Antibody Fv Variants Against a PqqD Family Protein from Porphyromonas

The target is a PqqD family protein from Porphyromonas, and the binder is an antibody Fv, with residues numbered sequentially along each chain.

Target sequence: MIISNLMKLRDDIVIRKVGSEYITVVPSPQGVGYSSVVTLNESAAEVVKTFTGLEFSADLVATFLLNNYDVDTEKAHEDAVALVKLIESSGLISLENH

Starting binder, the first parent: VH: EVQLLESGGGLVQPGGSLRLSCAASGFISFLYQLSWVRQAPGKGLEWVSAIRVGRGLTYYADSVKGRFTISRDNSKNTLYLQMNSLRAEDTAVYYCVKFYIGLSSDSKNGTDSWGRGTTVTVSS VL: QSVLTQPPSVSEAPGQRVTIACSGSSSNIGSNGVSWYQQLPGKAPTLLIYYNNKRPSGVSDRFSGSKSGTSASLAISGLQSEDEADYYCAAWGKNMRYVVFGGGTKVTVL

Computed backbone of the complex, before any changes:
Amino acid sequence: MIISNLMKLRDDIVIRKVGSEYITVVPSPQGVGYSSVVTLNESAAEVVKTFTGLEFSADLVATFLLNNYDVDTEKAHEDAVALVKLIESSGLISLENH
Amino acid sequence: EVQLLESGGGLVQPGGSLRLSCAASGFISFLYQLSWVRQAPGKGLEWVSAIRVGRGLTYYADSVKGRFTISRDNSKNTLYLQMNSLRAEDTAVYYCVKFYIGLSSDSKNGTDSWGRGTTVTVSS
Amino acid sequence: QSVLTQPPSVSEAPGQRVTIACSGSSSNIGSNGVSWYQQLPGKAPTLLIYYNNKRPSGVSDRFSGSKSGTSASLAISGLQSEDEADYYCAAWGKNMRYVVFGGGTKVTVL
């Protein structure tokens, strides 16, 4: 059995719209303030909202983009890979493995 | 496994209208596209129209654009096909189909299902 | 508008192996997974193979699929009379907006 490389988004992500952009943050591990801040466009914010607290992969993100936005398959995959990298580097991944 | 059941077929004159329904027995995730596929008597399968489960993007075969409208009522788990300006060549069995659109080769979500079909006859 | 190309019919004796070719283009088979459907006389199509070579639960391992470039193939080994049916290949079209079907192949068991 080959298990795809699934990750899980934190369930405590806060997203706020500021103008045309979305500011996303998570609480500090120390309990005061925020430990990460990332700015997302509308489609990326929708992905994060959809998968908050859930397992995801680049393929699932690409499928979401294809299903919700009228984009090319190559573009959906490229954007999904880029977004997953941003999510990983921004501290949005849950440390709880499922 | 979601079951699909079509209804609303019948006999109609050219230029007439008909509305097909497809009832789904349960939830259909954003990993699927709901479609109508038709089969004229003695002919092969022809994709007609589809609606994405997410934001409801719709697509149509050139042969039906402007005459057919696909829609979905999420509260009733029901897919519709409004067919206007019907022509003799629209005569077919119409199938409701749930197609998997995921990019992963993982088989967890990767199966299609078909309804039993409903027959539309366009004749004078 | 495009249709995948299949032979209109194939036939073989019981117990033999039959193959059905399916030819498409880079925008469908070349880019996307291939599905195969079995349609028994008077019945709705049922899924036989998905994503080139995978079988749904309940489908006999006598059925196998393959893909190379812009072509796909379905094989039926140990041919039985209940395999008499029409078989259709299908693939997603460009950007997975529509499904392209083959013209269908009638399998006859001699």
């Amino acid at each position: 059995m080959i298990i795809s490389n699934l990750m899980k988004l934190r369930d405590d992500i806060v997203i706020r719209k500021v103008g045309s952009e979305y500011i996303t943050v998570v609480p500090s591990p120390q309990g005061v303030g925020y430990s990460s801040v990332v700015t997302l466009n509308e489609s990326a914010a929708e992905v994060v909202k959809t998968f908050t607290g859930l397992e995801f992969s680049a393929d699932l993100v690409a499928t979401f983009l294809l299903n919700n936005y009228d984009v090319d398959t190559e573009k959906a995959h490229e954007d999904a890979v880029a977004l997953v990298k941003l999510i990983e580097s921004s501290g949005l991944i849950s440390l709880e493995n499922h | 496994e979601v079951q699909l059941l079509e209804s609303g077929g019948g006999l109609v004159q050219p230029g007439g209208s008909l509305r097909l329904s497809c009832a789904a027995s349960g939830f259909i995730s954003f990993l699927y596209q709901l479609s109508w596929v038709r089969q004229a008597p003695g002919k092969g399968l022809e994709w007609v129209s589809a609606i994405r489960v997410g934001r409801g993007l719709t697509y149509y075969a050139d042969s039906v654009k402007g005459r057919f409208t696909i829609s979905r009522d999420n509260s009733k788990n029901t897919l519709y096909l409004q067919m206007n300006s019907l022509r003799a060549e629209d005569t077919a069995v119409y199938y409701c189909v749930k197609f998997y659109i995921g990019l992963s080769s993982d088989s967890k979500n990767g199966t299609d299902s078909w309804g039993r079909g409903t027959t539309v006859t366009v004749s004078s | 508008q495009s249709v995948l190309t299949q032979p209109p019919s194939v036939s073989e004796a019981p117990g033999q192996r039959v193959t059905i070719a399916c030819s498409g283009s880079s925008s469908n088979i070349g880019s996307n997974g291939v599905s195969w459907y079995q349609q028994l006389p008077g019945k709705a199509p049922t899924l036989l193979i998905y994503y080139n070579n995978k079988r749904p639960s309940g489908v006999s391992d006598r059925f196998s699929g393959s893909k190379s470039g812009t072509s796909a193939s379905l094989a039926i080994s140990g041919l039985q009379s209940e395999d008499e049916a029409d078989y259709y290949c299908a693939a997603w079209g460009k950007n997975m907006r529509y499904v392209v079907f083959g013209g269908g192949t009638k399998v006859t068991v001699l």

The structures here are computed models, and every effect on binding is likewise a calculated estimate that no experiment has tested.

1. Is the variant with heavy-chain Gly102Ser and Leu103Arg predicted to strengthen or weaken binding to the target? Neither; predicted binding stays about the same, and the parent is kept. Both residues sit in CDR-H3. Leu103 lies against target Ala62 and Leu66, and its backbone hydrogen-bonds to Thr63. Arg103 gives that up for a slight touch on Thr73, while Ser102 stays as marginal beside Thr63 as Gly102 was. Light-chain Met96 gains contact with Thr73, which may offset part of the loss.

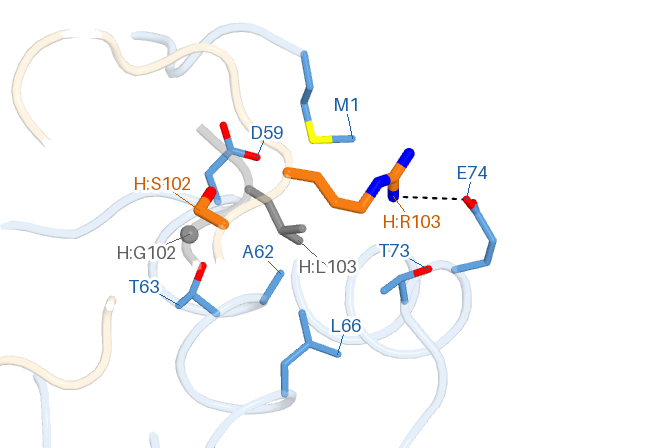
Heavy-chain Gly102Ser and Leu103Arg, with the old side chains in gray, the new ones in orange and target residues including Ala62, Thr63, Leu66 and Thr73 in blue. Throughout, dashed lines are the polar contacts of just the one model drawn; only those that persist from model to model count as bonds in the text.

2. True or false: heavy-chain Ile101Gln together with light-chain Arg97Phe would cost the binder some of its predicted binding. True, binding is predicted to be lost, so the parent stays. In CDR-H3, Ile101 rests on target Asn67; in CDR-L3, Arg97 forms a salt bridge with target Asp70. The model places neither new side chain reliably. Phenylalanine carries no charge, so it cannot replace that salt bridge, which probably contributes to the loss, but the pair does not show how much each mutation costs.

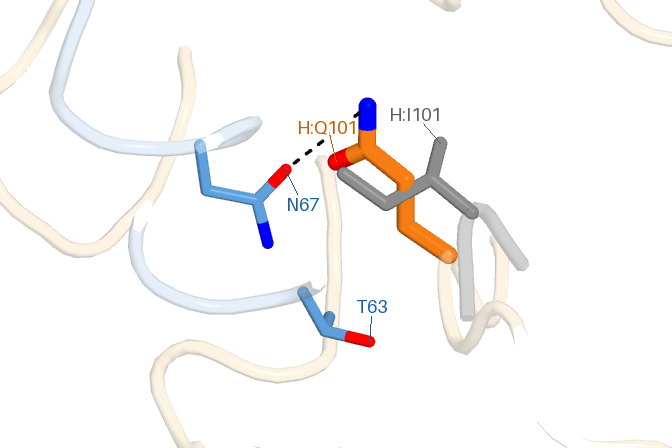
Heavy-chain Ile101Gln beside target Thr63 and Asn67.

3. Does heavy-chain Gly54Val reduce how well the binder is predicted to hold onto the target? No, the predicted hold is unaffected, and the mutation is not carried forward. Gly54, in CDR-H2, only grazes target Asn68, whereas Val54 sits firmly against it. The larger side chain adds contact, but apparently too little to change the prediction in this parent.

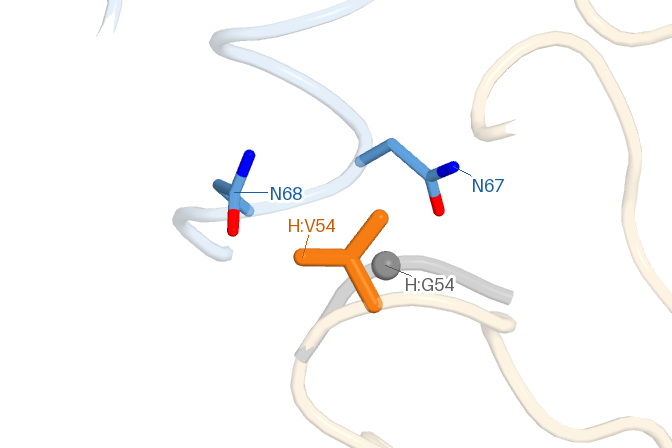
Heavy-chain Gly54Val beside target Asn67 and Asn68.

4. Is the light-chain Asn95Tyr variant predicted to strengthen or weaken binding? It is predicted to weaken it, and the parent remains. In CDR-L3, Asn95 lies against target Asp72, and its side chain hydrogen-bonds to the backbone of Thr73. Tyr95 has no dependable position in the model. The likely reason is size: a bulky aromatic ring is a poor substitute for a small polar side chain here.

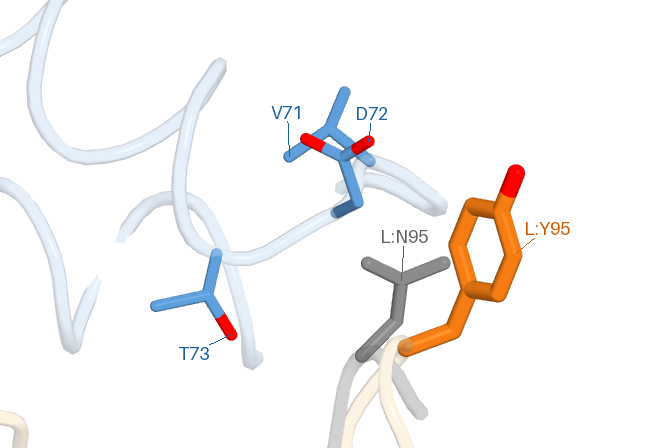
Light-chain Asn95Tyr beside target Val71, Asp72 and Thr73.

5. True or false: combining heavy-chain Gly54Val with Leu57Arg would cost the binder some of its predicted binding. False; binding is predicted to be retained at about the same level, though the parent is not replaced. Val54 again rests on target Asn68. Leu57, also in CDR-H2, contacts Tyr69 and Asp70; Arg57 gives up Tyr69 but forms a salt bridge with Asp70. Elsewhere, heavy-chain Arg52 loses its hydrogen bond to the backbone of Leu66, Tyr59 loses its hydrogen bond to Asp70, and light-chain Met96 gains contact with Leu66. The new charge pairing is perhaps cancelled by those losses.

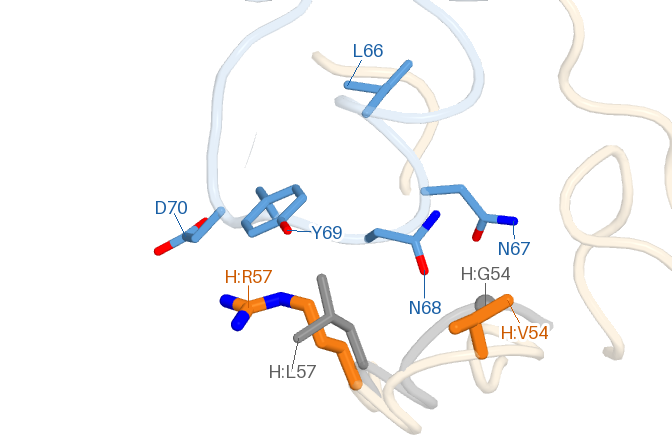
Heavy-chain Gly54Val and Leu57Arg beside target residues Leu66 to Asp70.

6. Would heavy-chain Ile101Leu with light-chain Met96Lys reduce the binder's predicted hold on the target? No, the hold is predicted to become firmer, and this variant becomes the parent, carrying both mutations. Ile101 contacts target Asn67 alone, while Leu101 reaches Thr63 as well. Lys96 touches Leu66 and Thr73 as lightly as Met96 did. Around Asn67, heavy-chain Phe30 gains contact and the Gly54 backbone gains a hydrogen bond, although the Leu103 backbone loses its bond to Thr63. The contacts point towards Leu101 as the more useful change, but the two mutations are not tested apart.

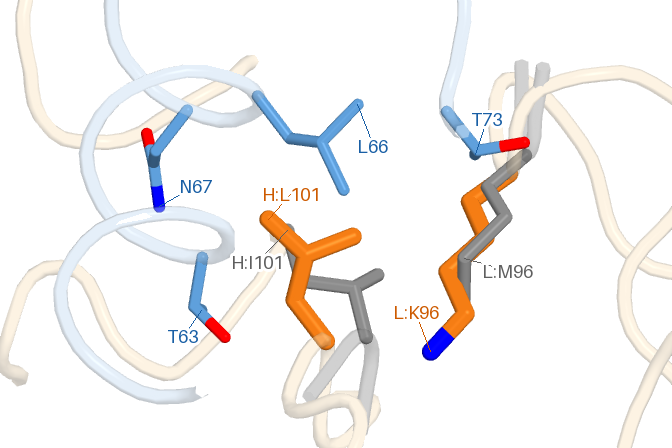
Heavy-chain Ile101Leu and light-chain Met96Lys beside target Thr63, Leu66, Asn67 and Thr73.

7. Is the variant with heavy-chain Phe30Tyr and Arg55Tyr predicted to strengthen or weaken binding? It is predicted to weaken it greatly, so the parent is unchanged. Phe30, in CDR-H1, lies among target Phe51, Thr63, Phe64 and Asn67, and its backbone hydrogen-bonds to Asn67. Arg55, in CDR-H2, pairs with Glu42 and contacts Asn68 and Tyr69. Neither tyrosine is placed with confidence. The hydroxyl that tyrosine adds at position 30 may suit the phenylalanines there poorly, but the loss cannot be divided between the two mutations.

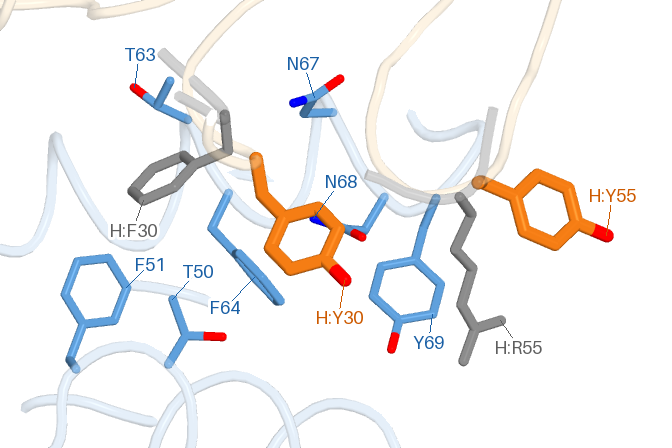
Heavy-chain Phe30Tyr and Arg55Tyr beside target residues including Phe51, Phe64, Asn67 and Tyr69.

8. True or false: heavy-chain Arg52Lys with Gly102Leu would cost the binder some of its predicted binding. True, binding is predicted to be lost, and the parent stays. Lys52 keeps the contacts of Arg52: a side-chain hydrogen bond to the backbone of target Leu66, and contact with Asn67. Leu102 even adds contact with Asp59 and Leu60. Yet Phe30 no longer touches Asn67, and the backbones of heavy-chain Tyr32 and Gly54 lose their hydrogen bonds to it. Those losses probably outweigh the gain, though which mutation causes them is unclear.

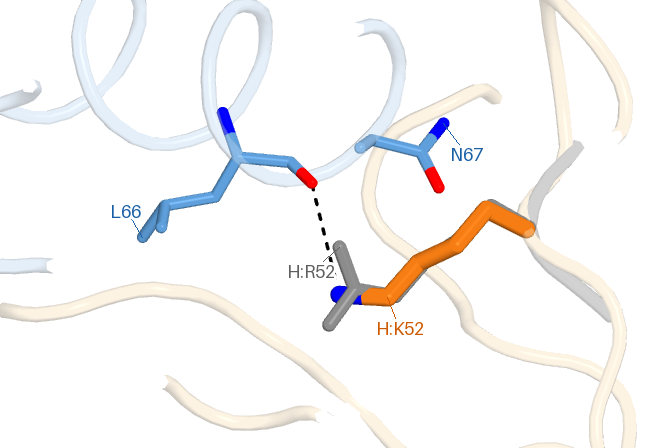
Heavy-chain Arg52Lys beside target Leu66 and Asn67.

9. Do heavy-chain Leu31Ile and Tyr59Arg together reduce how well the binder is predicted to hold the target? Yes, the hold is predicted to be reduced, and neither is carried forward. Ile31 keeps the contact Leu31 has with target Thr63. Arg59 trades the hydrogen bond from Tyr59 to Asp70 for a salt bridge, and the Arg55 side chain gains a hydrogen bond to the backbone of Asn68. Against this, the same three interactions at Asn67 disappear as in the previous variant. An added charge pair seems unable to make up for them.

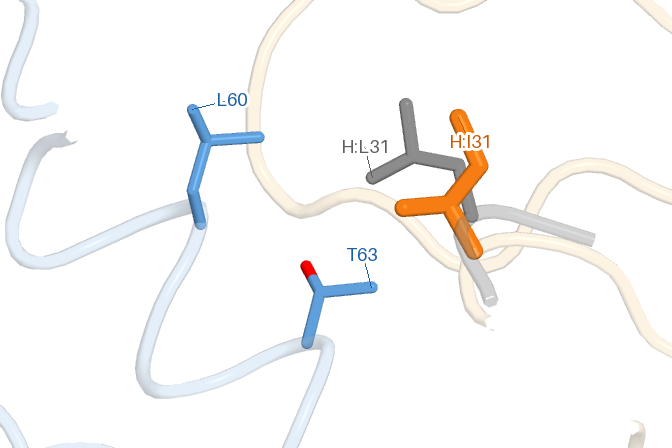
Heavy-chain Leu31Ile beside target Leu60 and Thr63.

10. Is the variant with heavy-chain Gly54Val and Arg55Gly predicted to strengthen or weaken binding? It is predicted to strengthen it, and it becomes the parent, with both mutations retained. Val54 keeps the backbone hydrogen bond to target Asn67 and adds side-chain contact with Asn67 and Asn68. Gly55 surrenders the salt bridge to Glu42 and the contacts with Asn68 and Tyr69, but its backbone now hydrogen-bonds to the backbone of Asn67. The arginine side chain may therefore be dispensable once Asn67 is well held, though the pair leaves each mutation's share unknown.

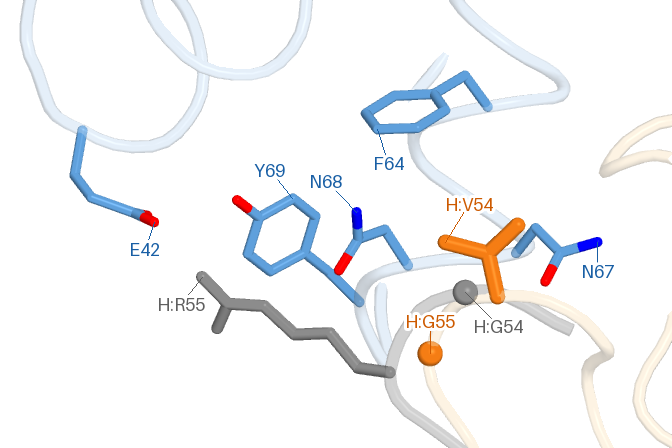
Heavy-chain Gly54Val and Arg55Gly beside target residues including Glu42, Asn67, Asn68 and Tyr69.

11. True or false: heavy-chain Leu31Asn with Leu57Ile would cost the binder some of its predicted binding. True, binding is predicted to be lost, and the parent is kept. Asn31 touches target Leu60, Thr63 and Asn67 as lightly as Leu31 did, and Ile57 still lies against Tyr69 and Asp70. The Leu103 backbone even regains a hydrogen bond to Thr63. The contacts do not explain this result.

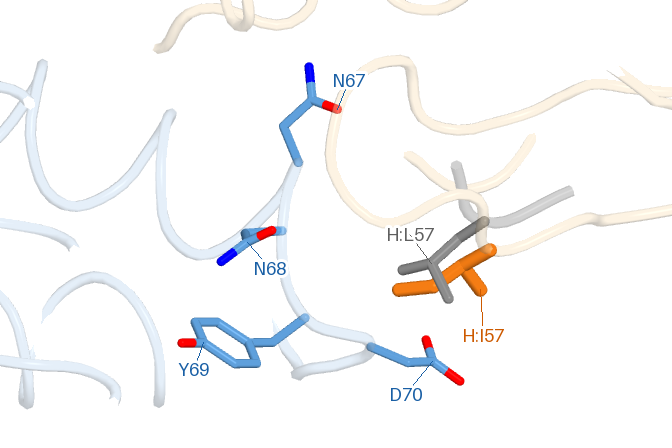
Heavy-chain Leu57Ile beside target residues Asn67 to Asp70.

12. Light-chain Asn95Tyr returns, now in the current parent: does it reduce the predicted hold on the target? Yes, and by a large margin, so Asn95 stays. In this parent, Asn95 hydrogen-bonds to target Asp72 as well as to the backbone of Thr73. Tyr95 again has no trustworthy position. As before, the larger aromatic side chain is probably a poor replacement for compact, polar asparagine.

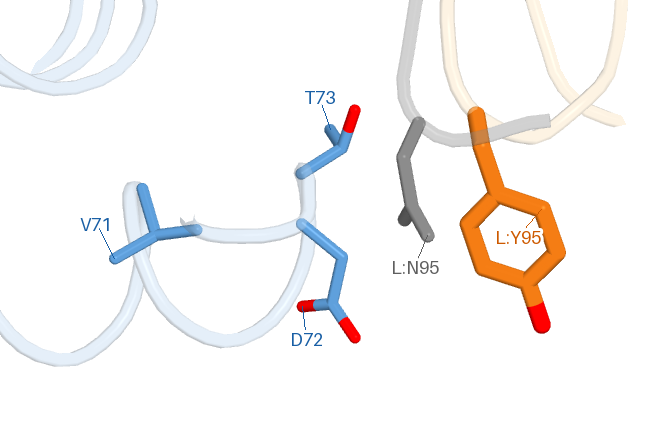
Light-chain Asn95Tyr, in the current parent, beside target Val71, Asp72 and Thr73.

13. Is the heavy-chain Leu103Pro variant predicted to strengthen or weaken binding? It is predicted to strengthen it, and Pro103 joins the parent. Leu103 lies against target Asp59, while Pro103 contacts both Asp59 and Leu60. On the light chain, Asn95 gains a hydrogen bond to Thr73, Lys96 gains contact with Thr73, and the Arg97 side chain hydrogen-bonds to the backbone of Val71. The mutation stands alone, so the gain belongs to it, but the contacts do not show how it reaches the light chain.

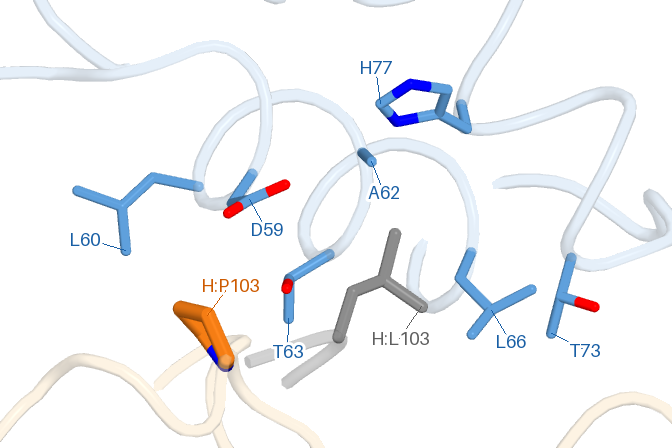
Heavy-chain Leu103Pro beside target residues including Asp59, Leu60, Thr63 and Leu66.

14. True or false: heavy-chain Arg52Ser with Leu101Gln would cost the binder some of its predicted binding. True, and the predicted loss is large; the parent stays. Arg52 hydrogen-bonds through its side chain to the backbone of target Leu66 and contacts Leu66 and Asn67. Leu101 touches Thr63, Leu66 and Asn67. Neither replacement is confidently placed. Serine is probably too short to do the work of arginine, but this pair cannot separate that effect from the change at 101.

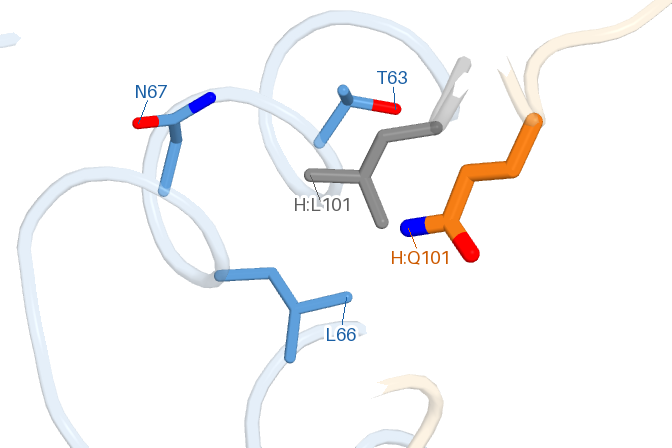
Heavy-chain Leu101Gln, with the variant laid onto the earlier design's pose, beside target Thr63, Leu66 and Asn67.

15. Do heavy-chain Gly55Arg and Thr111Glu reduce how well the binder is predicted to hold the target? Yes, severely, and the parent is unchanged. Arg55 recovers the salt bridge to target Glu42 and the contacts with Asn68 and Tyr69, but the backbone bond between Gly55 and Asn67 is gone. So are the Val54 backbone bond to Asn67 and the Phe30 contacts with Thr63 and Asn67; Leu31 gains contact with Thr63. Position 111 has no steady target contact either way. The bulk of arginine may be unwelcome beside Val54, although Glu111 could also contribute.

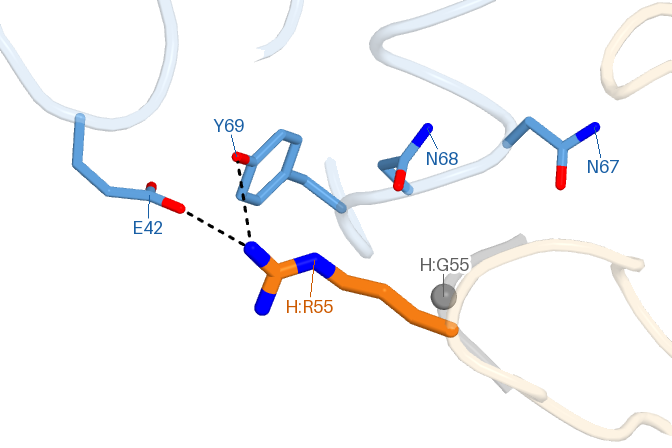
Heavy-chain Gly55Arg beside target Glu42, Asn67, Asn68 and Tyr69.

16. Is the variant with heavy-chain Leu31Arg and Tyr59Ile predicted to strengthen or weaken binding? It is predicted to weaken it, so neither mutation is kept. Arg31 rests on target Leu60, and heavy-chain Asp106 gains contact there too. Ile59, however, has no steady target contact, and Leu57 loses Tyr69. Isoleucine lacks a polar group to replace the tyrosine's hydrogen bond to Asp70, which may account for part of the loss.

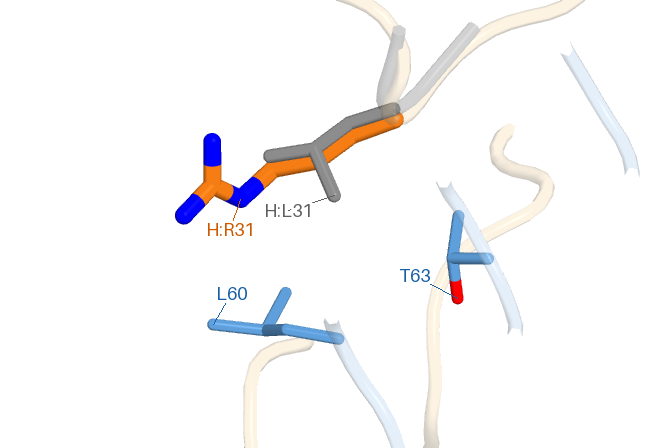
Heavy-chain Leu31Arg beside target Leu60 and Thr63.

17. True or false: heavy-chain Leu101Gln, on its own, would cost the binder some of its predicted binding. True, and again the predicted loss is large; Leu101 stays. Gln101 makes a hydrogen bond to target Asn67 but gives up Thr63 and Leu66. The light chain also loses the Asn95 bond to Asp72, the Lys96 contact with Thr73 and the Arg97 bond to the Val71 backbone. A polar side chain probably suits this spot less than leucine, even with a new hydrogen bond.

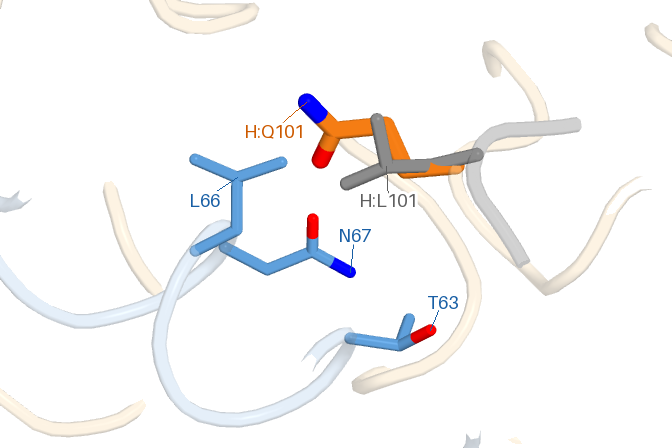
Heavy-chain Leu101Gln, as a single mutation, beside target Thr63, Leu66 and Asn67.

18. Does heavy-chain Phe30Thr reduce how well the binder is predicted to hold the target? Yes, the hold is predicted to be greatly reduced, and Phe30 stays. Phe30 contacts target Thr50, Phe51, Thr63, Phe64 and Asn67, and its backbone hydrogen-bonds to Asn67. Thr30 has no reliable position. Threonine is small and not aromatic, so it probably cannot cover the same surface.

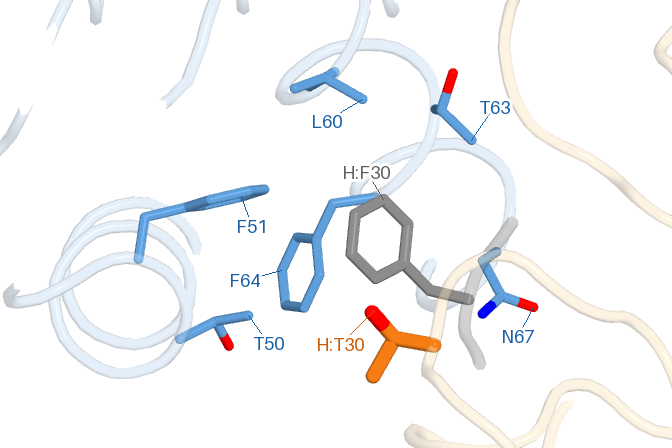
Heavy-chain Phe30Thr beside target residues including Phe51, Thr63, Phe64 and Asn67.

The best design overall is the Leu103Pro variant, which also carries heavy-chain Ile101Leu, Gly54Val and Arg55Gly and light-chain Met96Lys. It is predicted to bind far better than the starting binder, with moderate confidence in its modelled interface.

Final binder: VH: EVQLLESGGGLVQPGGSLRLSCAASGFISFLYQLSWVRQAPGKGLEWVSAIRVVGGLTYYADSVKGRFTISRDNSKNTLYLQMNSLRAEDTAVYYCVKFYLGPSSDSKNGTDSWGRGTTVTVSS VL: QSVLTQPPSVSEAPGQRVTIACSGSSSNIGSNGVSWYQQLPGKAPTLLIYYNNKRPSGVSDRFSGSKSGTSASLAISGLQSEDEADYYCAAWGKNKRYVVFGGGTKVTVL

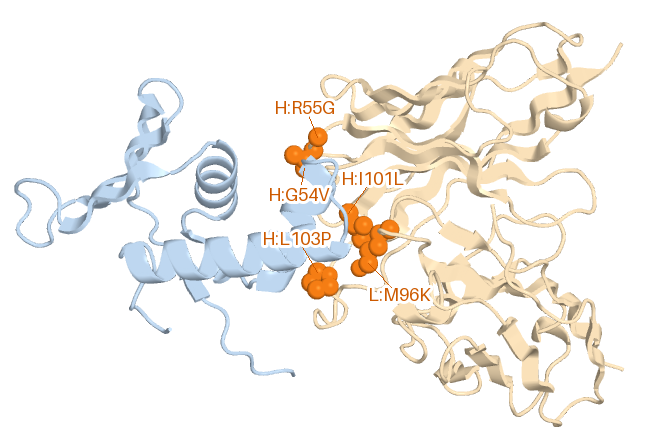
The whole final complex, with the target in pale blue, the binder in pale orange and the side chains that differ from the start as orange spheres.

What does this target want from a binder? The predictions favor a large, purely nonpolar aromatic at heavy-chain 30, against Phe51 and Phe64, and leucine at 101, over Thr63, Leu66 and Asn67. Glutamine at 101 is best avoided. Asn67 is the hub: the backbones of heavy-chain residues 30, 32, 53, 54 and 55 all bond to it, and valine at 54 with glycine at 55 appears to suit it, though those two were improved only together. Arginine at 52 is worth keeping for its bond to the Leu66 backbone, although its replacements were tested only in pairs. At 103, proline is favored over leucine.

Along the target's acidic loop, the predictions favor small, polar asparagine at light-chain 95, not tyrosine, and probably a positive charge at 97, facing Asp70 and Asp72. Tyrosine at heavy-chain 59 also appears worth keeping for Asp70. Extra charge pairs are no sure gain: arginine at heavy-chain 55, 57 or 59 forms one each time, yet no variant that introduces it is predicted to improve binding.